The target is an antitoxin Xre/MbcA/ParS-like toxin-binding domain-containing protein from Pseudomonas.

Target sequence: MSQLELLRLVQTGFFFSDVKCMVESSSLFKARNLVRRITGISTRSVHRLSHSVQAHRLDAQQSAVAFQYAKGLELASKVFGSQMLAEQWLCRPCGRLMGFVPFEMLDTSLGFSVVADYLERLRLGVYQ

Starting nanobody, numbered sequentially along the chain: QVQLVESGGGLVQAGGSLRLSCAASRRLSSLSAMAWFRQAPGKEREFVAKISLSDGSTTYGDSVKGRFTISRDKGKNTVYLQMDSLKPEDTAVYYCAAAPSLFLISFRGFVDYWGQGTQVTVSS

Modelled complex:
Amino acid sequence: MSQLELLRLVQTGFFFSDVKCMVESSSLFKARNLVRRITGISTRSVHRLSHSVQAHRLDAQQSAVAFQYAKGLELASKVFGSQMLAEQWLCRPCGRLMGFVPFEMLDTSLGFSVVADYLERLRLGVYQ
Amino acid sequence: QVQLVESGGGLVQAGGSLRLSCAASRRLSSLSAMAWFRQAPGKEREFVAKISLSDGSTTYGDSVKGRFTISRDKGKNTVYLQMDSLKPEDTAVYYCAAAPSLFLISFRGFVDYWGQGTQVTVSS
């Protein structure tokens, strides 16, 4: 997928239900109330929207953040060999990232870029 | 170049069951997930269920949770959707999907391979 195609999808906005399903596939994202953190929508409203026949789209900023979390977990899972190990790494201060906690970096484009670049360098063996 | 072929669709009465199959034409070594989506007439294609090809973990859409079960054959490139307690609202074309990302496959724009679809019709 090209960066321009990704930009188009993000600007169109992801469906709320799709983001909820992404979050449901991670115990870390569920434990951190990520749907609420991304959307500002309460747990009760999440339940109501999940059962609505009307498709609800997130805006571009919310969609970009949802992508950053999903991509961050995907990249970490590939690097560390499992989703469980990736989630453990995301939650801990990382010395190679000046002690920042990678999960807490994913909510901004700059923080995401730093985490993604680090994980890509690990995947390619640059930090050996 | 993966082709996905669905089978098992048909007409069934409400409360009944169907089992859908999706066979991949070749190994899915570059893919991490398979999923089922469905599309009723005049509606957007809706996520139904997904399964990790690495550890077998599953996730379900809210409208089917507790009624549908996604599974796979180990050693085969086949994924199943067991659909129980079917309702008229489950009437749709069901599509098999595959993608390199377990997390991004839920975002329907990130599916690499779609099947042709199989019709499921649930009568009252």

Every structure and binding effect described here is a computational prediction, not a measurement.

## Design 1

Q: What does F103D do in the binder's CDR3?

A: It is predicted to destabilize the complex. F103 rests against target A70, L73, E74 and Q83. Aspartate gains a hydrogen bond to target S25 but keeps only A70 and L73 of the old contacts. A short, charged side chain probably suits this partly nonpolar patch poorly. The parent sequence stays.

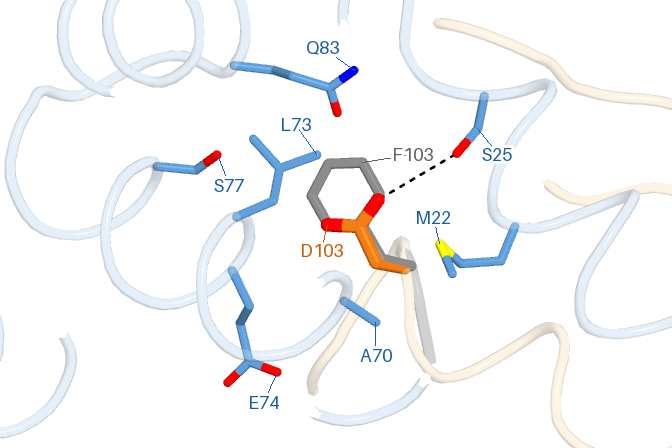
F103D near target A70, L73 and E74, with the old side chain gray, the new one orange and target residues blue. The close-ups each come from a single predicted structure, whose polar contacts are dashed; the text goes by what most predictions agree on, which may be fewer bonds.

## Design 2

Q: How does G109N, also in CDR3, fare?

A: It is computed to be neutral. Glycine only grazes target M1 and L9, while asparagine settles against L9, and the backbone of binder R108 gains a hydrogen bond to target D18. There seems to be room for a side chain, but this one is not kept.

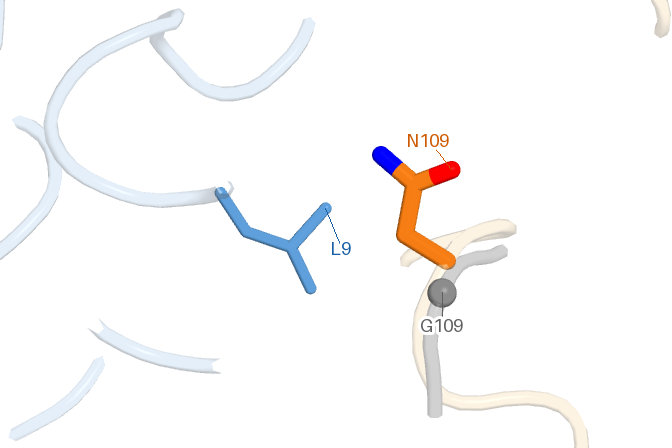
G109N beside target L9.

## Design 3

Q: What happens when S101N, F103Y and F110Q are combined in CDR3?

A: The modelled interface deteriorates sharply, and the binder cannot be placed reliably. In the parent sequence, S101 hydrogen-bonds to target E74, F103 lies by the same helix, and F110 covers target M1, L6, L9, F14 and F67. No single mutation can be blamed, and all are discarded.

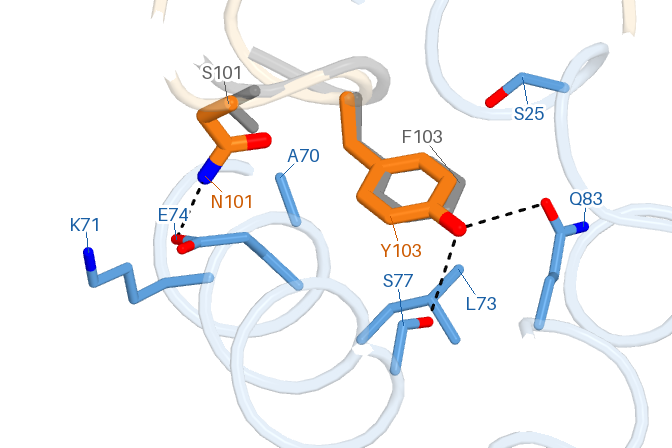
F103Y and S101N near target A70, L73 and E74.

## Design 4

Q: What about F103Y with F107Y and G109E?

A: The set is computed to be highly unfavorable and is dropped. F107 originally sits against target F14, D18, V19 and M22. The mutations add polar groups at three CDR3 positions near nonpolar surface, but the variant's placement is too uncertain to show which matters.

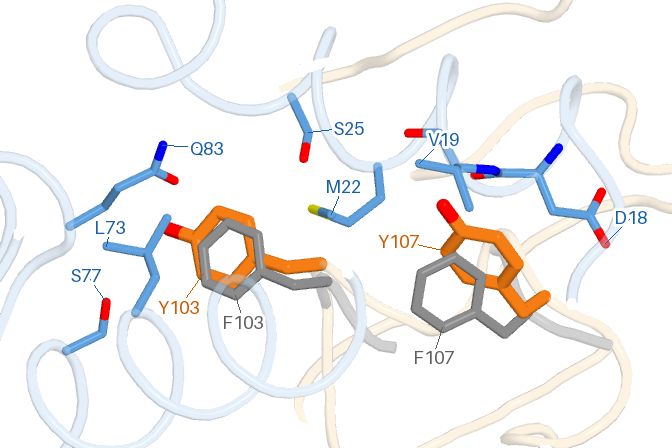
F103Y and F107Y laid onto the parent's pose, near target M22, L73 and Q83.

## Design 5

Q: How does F103Y do alongside F110S?

A: The pair is predicted to diminish binding. Tyrosine retains the contacts of F103 and adds hydrogen bonds to target S77 and Q83. Serine merely brushes target L6 and L9, giving up the broad coverage of F110. Either that loss or the cost of confining a hydroxyl at 103 could be responsible. Neither mutation is kept.

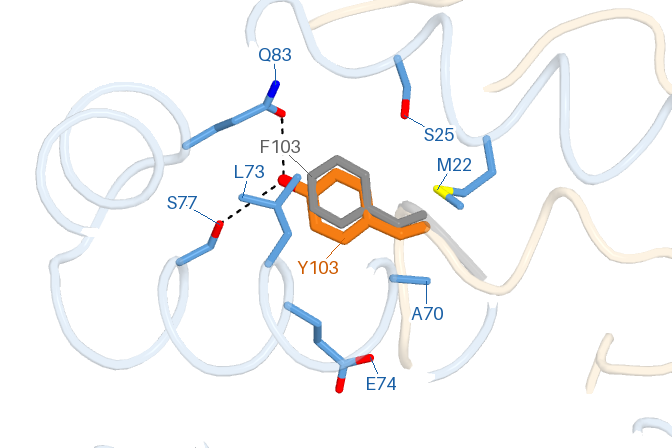
F103Y near target L73, S77 and Q83.

## Design 6

Q: What is the effect of S106N in CDR3?

A: The modelled interface improves. Asparagine touches target C21 and M22, just as serine does, and may fill the space better. In the binder's framework, E44 gains a salt bridge to target R57, while T59 in CDR2 leaves target E24. This becomes the parent sequence.

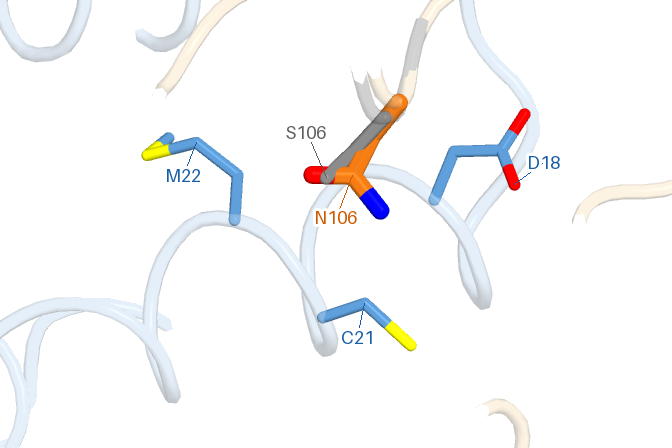
S106N beside target C21 and M22.

## Design 7

Q: What does A99S do at the base of CDR3?

A: It is predicted to stabilize the complex and is carried forward. Neither alanine nor serine makes lasting contact with the target, so the contacts do not explain the gain.

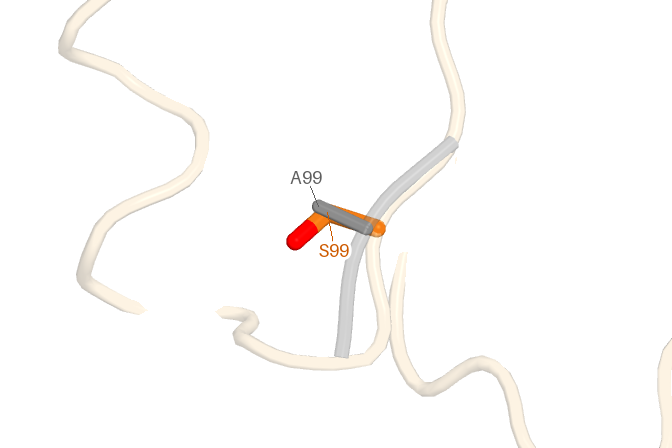
A99S, with no target residue close enough to draw.

## Design 8

Q: How do F103M, L104V and F107I perform together?

A: They are predicted to diminish binding greatly. Methionine loses target Q83 but reaches M22 and F29. Valine keeps target F67 but loses A70, and isoleucine keeps target F14 and D18 but loses V19 and M22. All remain hydrophobic, which suggests that size and shape matter too. The parent sequence stands.

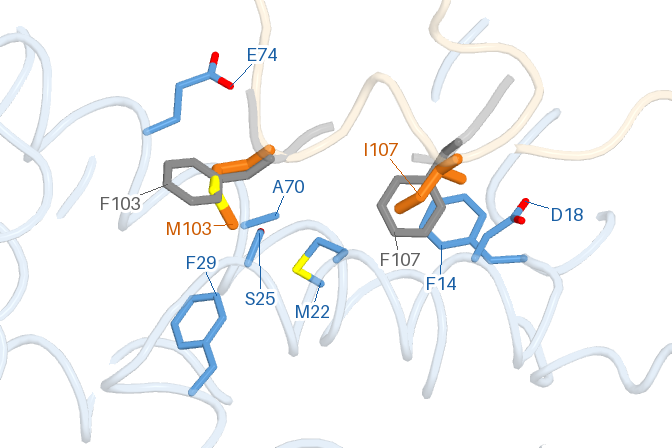
F103M and F107I near target F14, M22, F29 and A70.

## Design 9

Q: What follows from N106Y?

A: It is computed to be unfavorable. Tyrosine keeps target C21 and M22 and adds S25. However, binder K50 loses its hydrogen bond to S25, and binder E44 and D62 lose their bonds to target R57 and S50. The long side chain may crowd its neighbors in this parent, so asparagine stays.

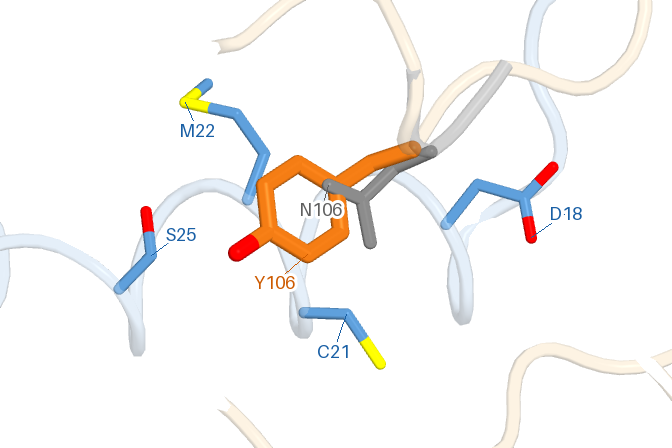
N106Y near target C21, M22 and S25.

## Design 10

Q: What do S101D, N106K and G109A do as a set?

A: They are predicted to destabilize the complex, and the binder changes position. Aspartate forms salt bridges with target K71 and K78, but puts a negative charge beside E74, serine's former hydrogen-bond partner. Lysine leaves target C21 and M22, while alanine meets target F14 and D18. Charge repulsion and lost packing, including that of binder E44 and F47, may outweigh the gains. None is kept.

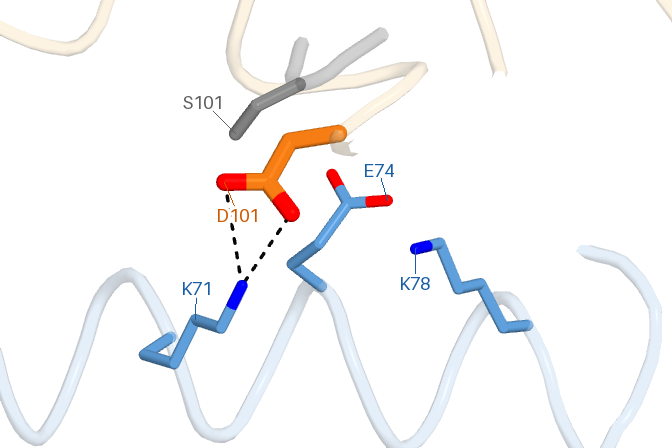
S101D among target K71, E74 and K78.

## Design 11

Q: How does K50H in CDR2 fare with G109E?

A: The pair is predicted to boost binding, with the binder seated differently. Histidine gives up lysine's hydrogen bond to target S25. Glutamate lies against target L9, though near the like charge of D18. Framework R45 now forms a salt bridge with target D18 and framework F37 meets target C21, while binder E44 and D62 lose their salt bridges. The benefit may come from this overall rearrangement. Both mutations join the parent sequence.

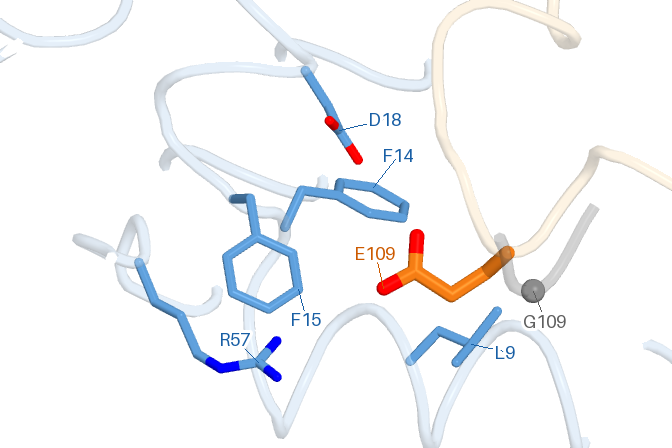
G109E near target L9, D18 and R57.

## Design 12

Q: What results from L104I and F110Y?

A: The modelled interface deteriorates severely. L104 spans target F67, A70, K71 and E74, with a backbone hydrogen bond to E74, whereas isoleucine retains only F67. Tyrosine trades target F14 and F67 for L6 and L9. As with valine earlier, branching near the backbone may fit poorly at 104, though neither is tested alone. Both mutations are discarded.

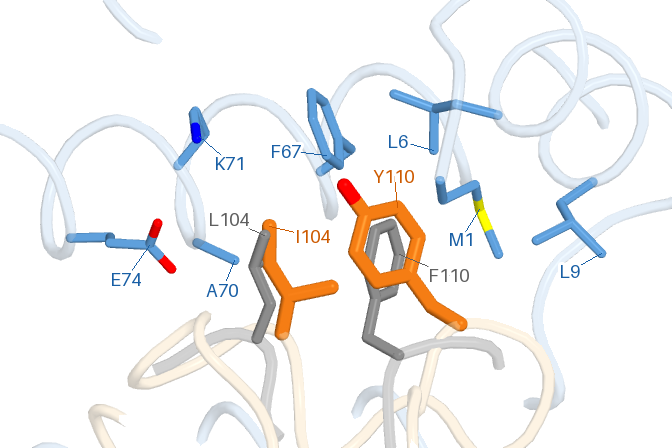
F110Y and L104I near target L6, L9, F67 and A70.

## Design 13

Q: What happens with D55E in CDR2 plus N106F and F110A?

A: The combination is computed to be favorable, and the binder moves again. The longer glutamate keeps target S82 and adds a hydrogen bond to the backbone of Q83. Phenylalanine covers target C21, M22 and S25, giving up asparagine's hydrogen bond to S25. Alanine only skims target M1, L6 and L9, so a ring at 110 is evidently dispensable here.

Binder D62 regains its salt bridge to target K20, while the new F37 and R45 contacts disappear. Unlike the earlier tyrosine, F106 has no hydroxyl and sits in a parent lacking K50, and either difference might help it fit. All three mutations are carried forward and share the credit.

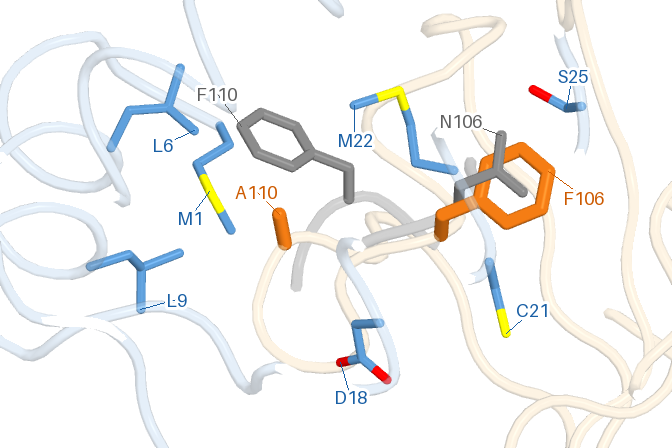
N106F and F110A near target L6, L9, C21 and M22.

## Design 14

Q: What does T59S do in CDR2?

A: Predicted binding is essentially unchanged. Serine keeps target S25 but loses E24, and binder D62 comes close to the like charge of E24. Threonine's methyl group seems to matter little, and the parent sequence stays.

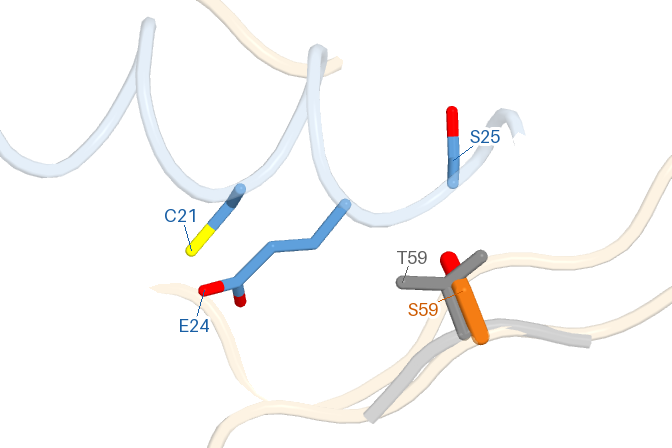
T59S near target E24 and S25.

## Design 15

Q: How does F107Y fare on its own?

A: It is computed to be neutral and is not kept. Tyrosine preserves the ring's contacts with target F14, D18, V19, M22 and A70, and adds a hydrogen bond to the backbone of A66. That bond may only repay the cost of taking the hydroxyl out of water.

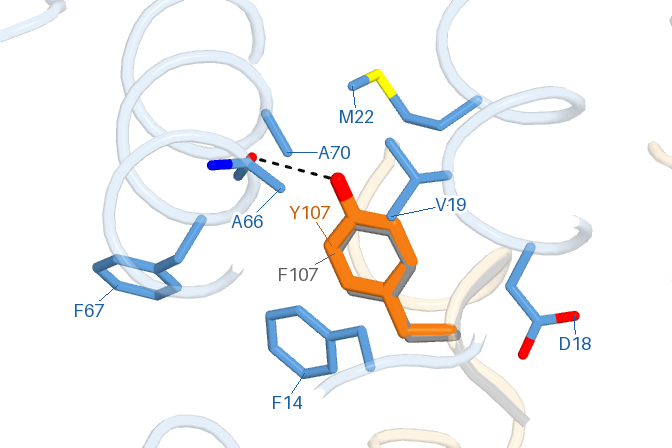
F107Y near target F14, M22, A66 and A70.

## The best design overall

Design 13 is the best, with a confidently modelled interface and far better predicted binding than the start. It carries K50H, D55E, A99S, N106F, G109E and F110A.

Final sequence: QVQLVESGGGLVQAGGSLRLSCAASRRLSSLSAMAWFRQAPGKEREFVAHISLSEGSTTYGDSVKGRFTISRDKGKNTVYLQMDSLKPEDTAVYYCAASPSLFLIFFREAVDYWGQGTQVTVSS

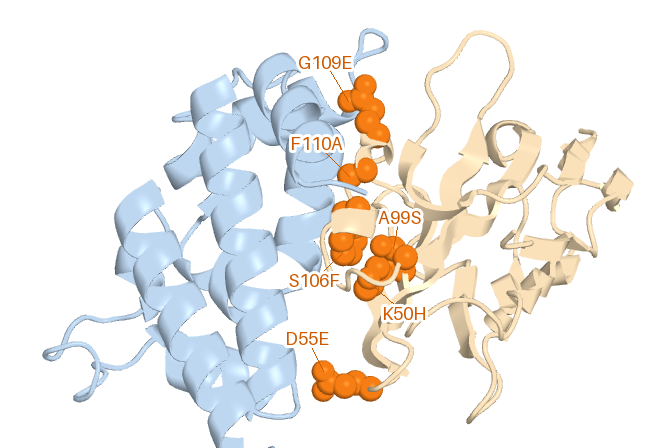
The final complex, with the target pale blue, the binder pale orange and mutated side chains as orange spheres.

## What this target wants from a binder

The predictions favor a hydrophobic CDR3 laid across the target's helices: F103 on target A70 and L73, L104 on target F67, and phenylalanine or tyrosine at 107 against target F14, V19 and M22. Binder 106 covers target C21 and M22, where asparagine helps alone and phenylalanine works in combination. Position 110 can be small in a suitable setting.

Polar contacts surround this core in the best model. Binder S101 and the backbone of L102 hydrogen-bond to target E74, and binder E55 reaches the backbone of target Q83. Binder R108, E109 and D62 form salt bridges with target D18, R57 and K20, respectively.

The predictions disfavor aspartate at 103 and, in the parent tested, tyrosine at 106. On evidence from combined mutations only, they also disfavor other replacements for F103, valine or isoleucine at 104, isoleucine at 107, lysine at 106 and an acid at 101 beside target E74. An added hydrogen bond does not by itself ensure better predicted binding.